# Interface edits in a minibinder against adenylate kinase

The target is adenylate kinase from Spirochaetota.

Target sequence: MNLIFLGPPGAGKGTVADLAKDVLGIPHISSGQLFREQIKIGSPLGKRVEATLKAGNLVDDETTIEFVRERLSRDDVARGYILDGFPRTIAQAEAMCVFSKPEAVINFSLTEEEILRRLEGRRVAPTTGRTYHILYNPPKVEGLDDETGETLIQRPDDKKEAILNRLEVYTRETRPLINHYREKNLLVPLDASPSPQEVLNQLLHLLKEKGIH

Starting binder sequence: EEREEDRRILRLFLEFFRRFYEKNGRLEEYLAFVEEKFEFFSKDGNFKALLKIVFDTFDSEFIAEPNVPFSLIVDADEFTNEEIKEIFEEVFLR

Backbone model:
């Protein structure tokens, strides 16, 4: 069962992926985690990435594809995987098909209003780093940290303007990839509005409906 | 020794941020941002929050994966506030 998760920031796909990995018995693989692992062990790929980062350069598609190819060659993906953060481009998607074919591309969807509601409500205690959400994980006393009583602040990136800018970038960058998978009849829309458990239940139902096991 | 490797990886990513903005002609703007946040969190000594904001900012602007931001690669809770302070001073305030 080879799954790709796509979706905007704030859609909760990481939470749903972690829940789904346990139920489906397949690993949740993120592109970011692959970089750290290879750098830490000093593999040939890790050394190339380290040199690229030291030069102040972004990691290119070929290097990222190699990380994913190596990760998907491991024994723990024999029953499938949940891959997020990759592919991000058509070139990456086409290269991936040479070594692994996804069975479904799950596109997490939320309205702009719901994304704003989820991200704009986050608060952080400056001293402790403890996080809250005014609706989903509120402090015991409004505006104050549960442990220290300090005033909670909103991160600059959680302000409406910053969120809208990130959503514009996401939409622009992912549109070609969404169209690519839609044309291949692999794209499966998933409503991310409900709780993570309800979203998981939707996912499991959709996978069963499509005969993906 | 494993502790030293974790500090090296943190330094690697912070040096990358500095170099990246330098190559893109935005170093002065970026250093002003970093200095502002460093001063803010120095009042409370919450350098873990500083580290998270710096990584989240880059993740949201440039090479962030919407699913798995750079902040998940380097977990601020792996480091003490003093370690983070020292590395930030070394990389950005030299």
């Amino acid at each position: 069962m080879n799954l790709i998760f796509l979706g905007p920031p704030g859609a909760g796909k990481g939470t749903v992926a972690d829940l789904a990995k346990d139920v489906l018995g397949i690993p949740h693989i993120s592109s970011g985690q692959l970089f750290r692992e290879q750098i830490k062990i000093g593999s040939p790929l890790g050394k190339r990435v380290e040199a690229t980062l030291k030069a102040g350069n972004l990691v290119d598609d070929e290097t990222t594809i190699e990380f994913v190819r190596e990760r998907l060659s491991r024994d723990d993906v024999a029953r499938g995987y949940i891959l997020d953060g990759f592919p991000r481009t058509i070139a990456q998607a086409e290269a991936m098909c040479v070594f692994s074919k996804p069975e479904a591309v799950i596109n997490f969807s939320l309205t702009e209003e719901e994304i704003l509601r989820r991200l704009e409500g986050r608060r952080v205690a400056p001293t402790t780093g403890r996080t809250y959400h005014i609706l989903y994980n509120p402090p015991k006393v409004e505006g104050l940290d549960d442990e220290t009583g300090e005033t909670l602040i909103q991160r600059p990136d959680d302000k409406k303007e910053a969120i809208l800018n990130r959503l514009e970038v996401y939409t622009r960058e992912t549109r070609p990839l969404i169209n690519h998978y839609r044309e291949k009849n692999l794209l499966v829309p998933l409503d991310a509005s409900p709780s993570p458990q309800e979203v998981l239940n939707q996912l499991l139902h959709l996978l069963k409906e499509k005969g993906i096991h | 020794e494993e502790r030293e490797e974790d500090r090296r990886i943190l330094r690697l990513f912070l040096e990358f941020f500095r170099r990246f903005y330098e190559k893109n002609g935005r170093l002065e703007e970026y250093l002003a941002f970093v200095e502002e946040k460093f001063e803010f969190f120095s009042k409370d000594g919450n350098f873990k929050a500083l580290l998270k904001i710096v990584f989240d900012t880059f993740d949201s602007e440039f090479i962030a994966e919407p699913n798995v931001p750079f902040s998940l690669i380097v977990d601020a809770d792996e480091f003490t506030n003093e370690e983070i302070k020292e590395i930030f001073e070394e990389v950005f305030l030299r």

All structures and binding effects described here are computed, and none is measured experimentally.

## Helix 3 and the helix 1 face

The first mutant carries A49L in binder helix 3, where Ala49 only grazes target Pro126. Predicted binding is essentially unchanged, and the edit is not kept. Leu49 rests against target Val124 and Pro126, but extra nonpolar contact here apparently adds little.

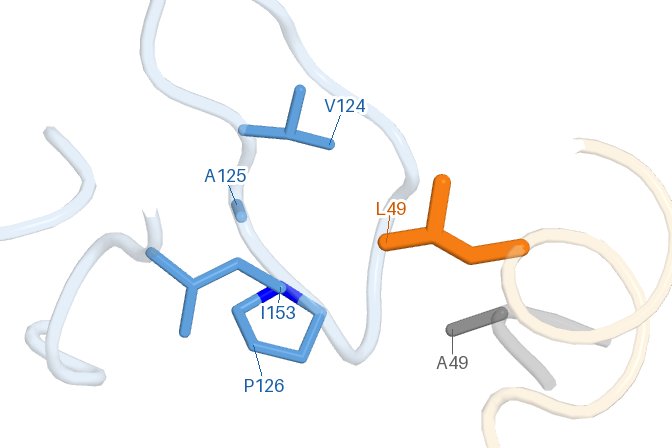
A49L, with the old side chain in gray, the new one in orange, and target Val124, Ala125, Pro126 and Ile153 in blue. In every panel, a dashed line is a polar contact in that particular model; a bond that most other predictions lack is treated as absent in the text.

D6H replaces a helix 1 aspartate that forms salt bridges with target Arg36 and Lys40. The mutant is predicted to bind about as well as the starting design, and Asp6 stays. His6 hardly reaches target Lys40 and the binder shifts, so new contacts elsewhere may offset the lost charge pairs.

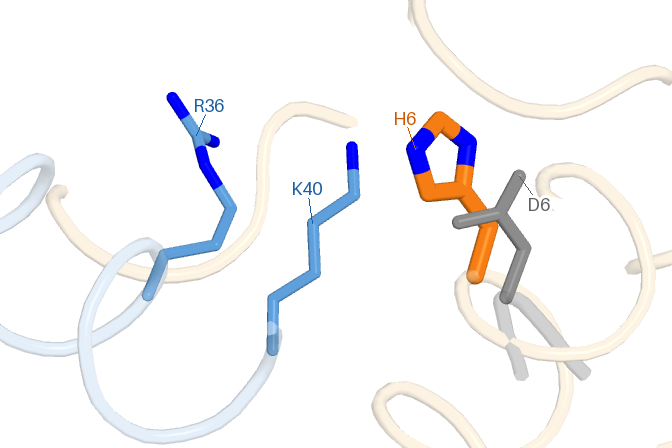
D6H with target Arg36 and Lys40.

F16Y adds a hydroxyl to a helix 1 ring that lies against target Leu53, Gly56 and Asn57. This mutant is expected to be a much weaker binder and is dropped. It cannot be placed reliably on the target, so its contacts are unknown. Burying a polar hydroxyl in a close-fitting site is one plausible cost.

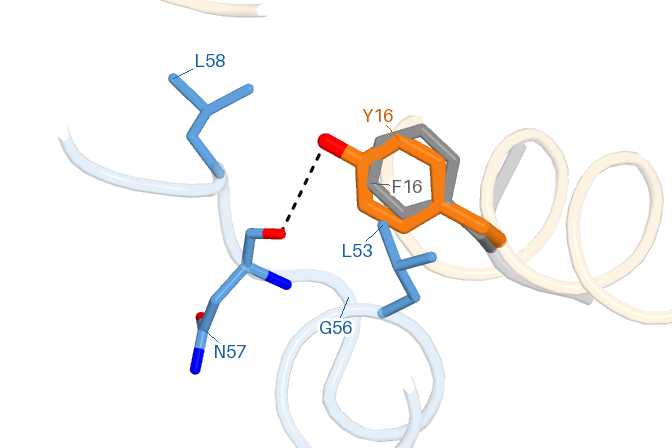
F16Y with target Leu53, Gly56, Asn57 and Leu58.

In R8I, isoleucine replaces the helix 1 arginine that pairs with target Glu50. The modelled interaction gets weaker, so Arg8 is retained. Ile8 finds no lasting partner and the binder moves, suggesting that the salt bridge helps position the helix.

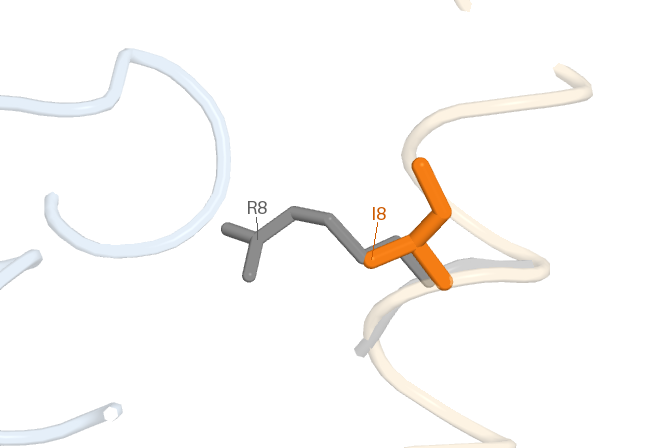
R8I, with the old binder superimposed on the new pose.

## The loop after helix 3

P66N changes a binder loop proline that has no consistent contact with the target. The edit is predicted to improve binding, and this mutant becomes the best design so far. The binder resettles, with Asn66 against target Leu58 and its backbone hydrogen-bonded to target Arg88. Removing the proline ring probably frees the loop to adopt this geometry.

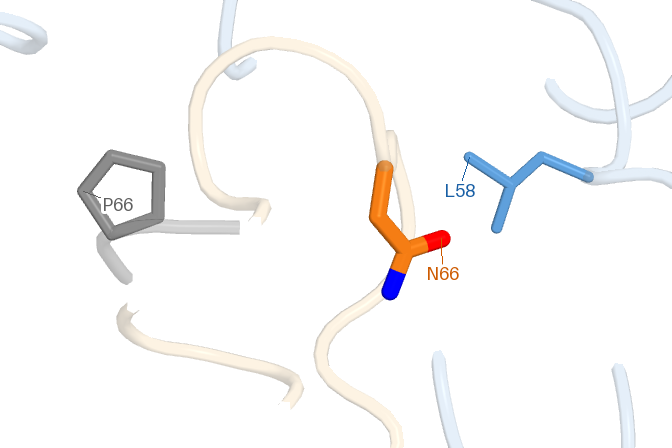
P66N with target Leu58, the old binder superimposed on the new pose.

On that background, L72N alters a loop leucine that brushes target Ser30, Gly32 and Gln33. Predicted binding holds level, and the edit is set aside. Asn72 remains at the margin of target Gly32 and Gln33, which suggests that leucine's nonpolar bulk contributes little.

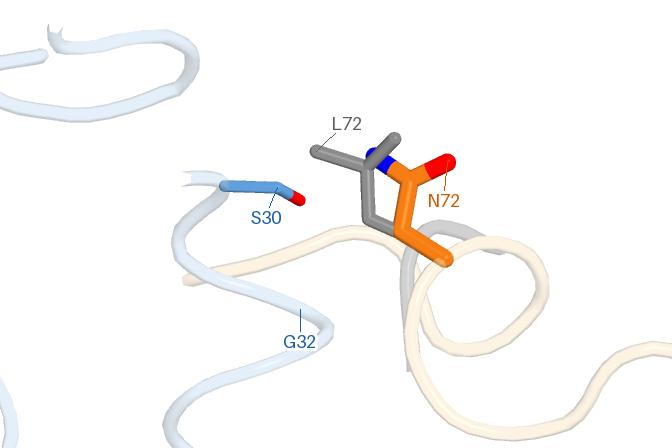
L72N with target Ser30 and Gly32.

V68Q puts a longer, polar side chain in place of the loop valine seated on target Ser31 and Phe35. The mutant is predicted to bind far worse and is discarded. Gln68 keeps contact with Phe35 but not Ser31, and binder Asn67 loses its hydrogen bond to the backbone of target Val59. The site seems to need a compact hydrophobic residue to hold the loop in place.

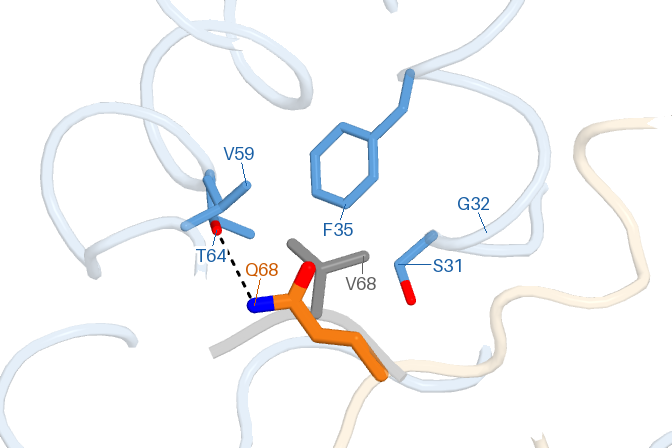
V68Q with target Ser31, Gly32, Phe35, Val59 and Thr64.

L72E returns to binder Leu72 and its light contact with target Ser30, Gly32 and Gln33. The modelled interaction gets stronger, and the edit is carried forward with P66N. Glu72 only skims target Ser31, Gly32, Gln33 and Gly85, so direct contacts do not explain the gain. Since neutral asparagine makes no difference, attraction to nearby target Lys13 is a possibility, although no salt bridge appears.

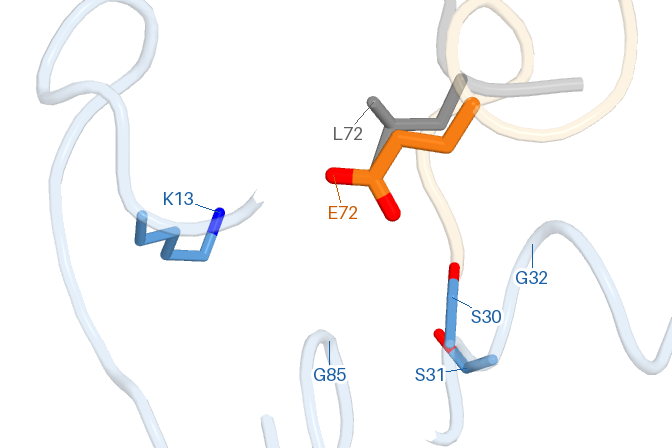
L72E with target Lys13, Ser30, Ser31, Gly32 and Gly85.

## Helices 2 and 3 and the adjoining loop

I63Y changes a residue near the end of helix 3 that contacts target Val169 and Glu173. The mutant is expected to be a stronger binder, making I63Y+P66N+L72E the best design so far. Tyr63 keeps those partners, reaches target Arg88 and Tyr170, and hydrogen-bonds through its backbone to Arg88. Backbone hydrogen bonds also appear from binder Asn66 to target Arg88 and from binder Glu72 to target Gln33. The larger ring likely covers this surface more fully and steadies the adjoining loop.

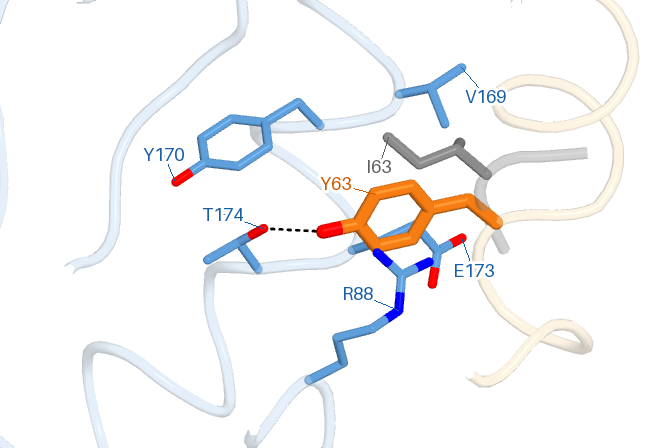
I63Y with target Arg88, Val169, Tyr170, Glu173 and Thr174.

F40W enlarges a helix 2 phenylalanine with no persistent target contact. Binding is predicted to stay about the same, so Phe40 remains. Trp40 just reaches target Arg155 and Asp157, probably too loosely to matter.

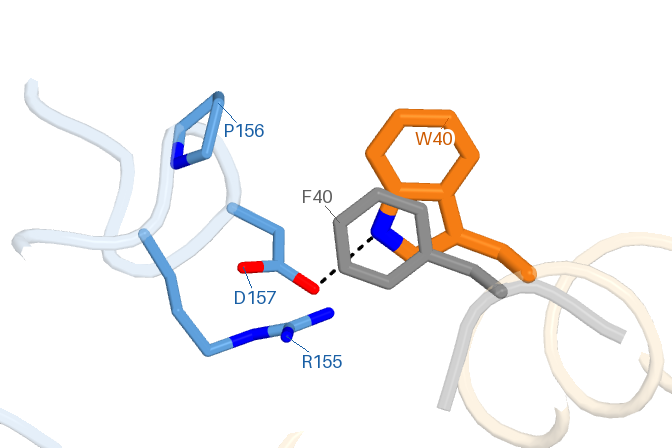
F40W with target Arg155, Pro156 and Asp157.

N66D places a negative charge on the loop residue that touches target Leu58 and bonds through its backbone to target Arg88. The edit is predicted to impair binding and is rejected. Asp66 retains only faint contact with either residue, and the hydrogen bond is gone. A carboxylate is costlier to strip of water than an amide, which may disfavor it beside leucine even with an arginine nearby.

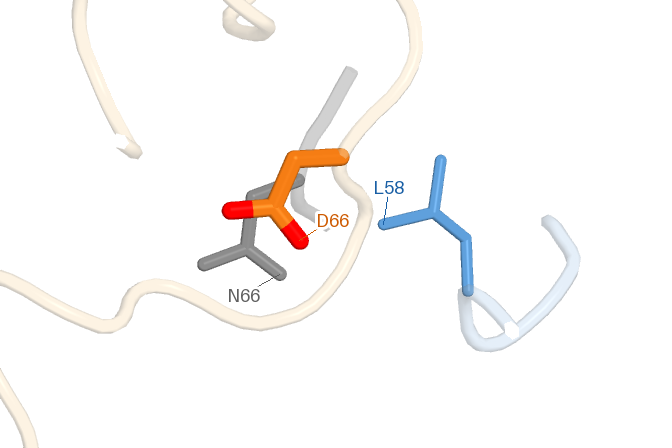
N66D with target Leu58.

I53Q swaps out a helix 3 isoleucine lying against target Pro156 and Asp157. The modelled interaction is about as strong as before, and the edit is not adopted. Gln53 merely grazes Pro156, while binder Ala49 gains contact with target Arg155. The original packing appears to be minor or easily replaced.

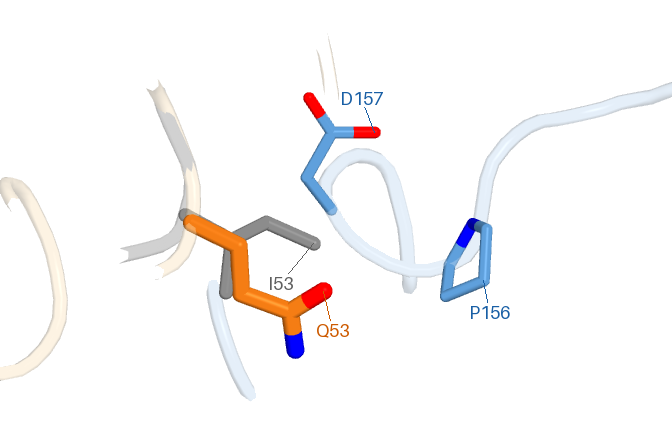
I53Q with target Pro156 and Asp157.

Y30F removes the hydroxyl from a helix 2 tyrosine that makes no stable contact with the target. This mutant is expected to be a far weaker binder, so Tyr30 is kept. Phe30 also stays off the target, leaving no direct explanation. However, the binder shifts and loses contacts that include the salt bridge from its Asp6 to target Arg36 and the packing of its Phe58 against target Leu58. The hydroxyl may support the binder's own fold.

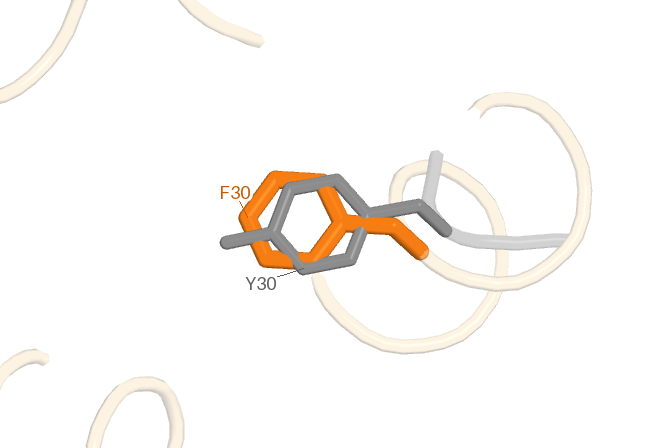
Y30F, with the old binder superimposed on the new pose.

## Helix 1 and the helix 3 to loop junction

I9L changes the branching of a helix 1 residue that sits against target Arg36, Ile39 and Lys40. No real change in binding is predicted, and Ile9 stays. Of those partners, Leu9 keeps only Ile39, but added packing by binder Val68 and Pro69 may compensate.

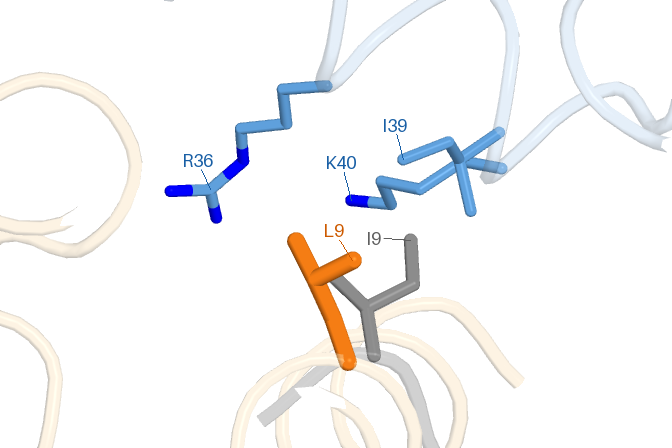
I9L with target Arg36, Ile39 and Lys40.

A64D replaces a helix 3 alanine in marginal contact with target Glu173. The mutant is predicted to bind worse and is not carried forward. Asp64 brings its carboxylate close to that of Glu173, making charge repulsion the likely cause.

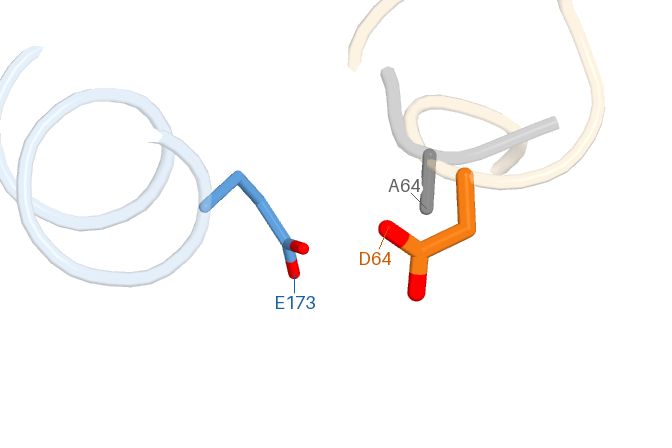
A64D with target Glu173.

P69L exchanges the loop proline that leans on target Arg88. Predicted binding is comparable to that of the best design so far, and Pro69 is retained. Leu69 lies against the same arginine, so either nonpolar side chain seems adequate.

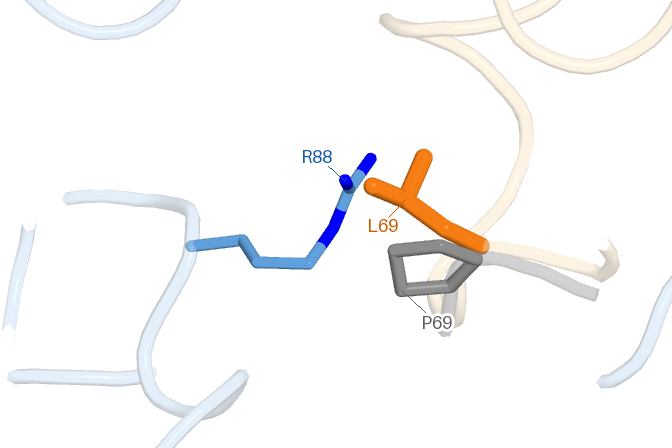
P69L with target Arg88.

## The whole interface

The best design overall is I63Y+P66N+L72E. It is predicted to bind far better than the starting design, and its interface is modelled with confidence.

Final binder sequence: EEREEDRRILRLFLEFFRRFYEKNGRLEEYLAFVEEKFEFFSKDGNFKALLKIVFDTFDSEFYAENNVPFSEIVDADEFTNEEIKEIFEEVFLR

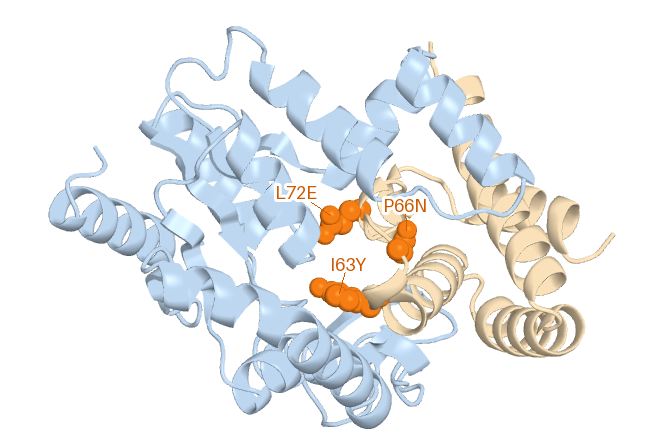
The final complex, with the target in pale blue, the binder in pale orange, and the side chains that differ from the start as orange spheres.

The predictions favor a binder that engages this target with both a helix and a closely fitted loop. On helix 1, they favor phenylalanine at position 16, against target Leu53 and Gly56 to Leu58, and a positive residue at 8, opposite target Glu50. Binder Ile9, Leu12, Phe13 and Phe20 extend this nonpolar face, though of these only Ile9 is varied. In and beside the loop, the preferred residues are tyrosine at 63, spanning target Arg88 and Tyr170, neutral asparagine at 66, compact valine at 68 against target Phe35, and glutamate at 72. Binder Tyr30 is also favored despite lacking a steady target contact.

Binder positions 6, 9, 40, 49, 53 and 69 tolerate the edits tried, with no predicted gain. The predictions argue against adding a hydroxyl at 16, removing the one at 30, losing the charge at 8, placing a longer polar side chain at 68, or introducing aspartate at 64 or 66.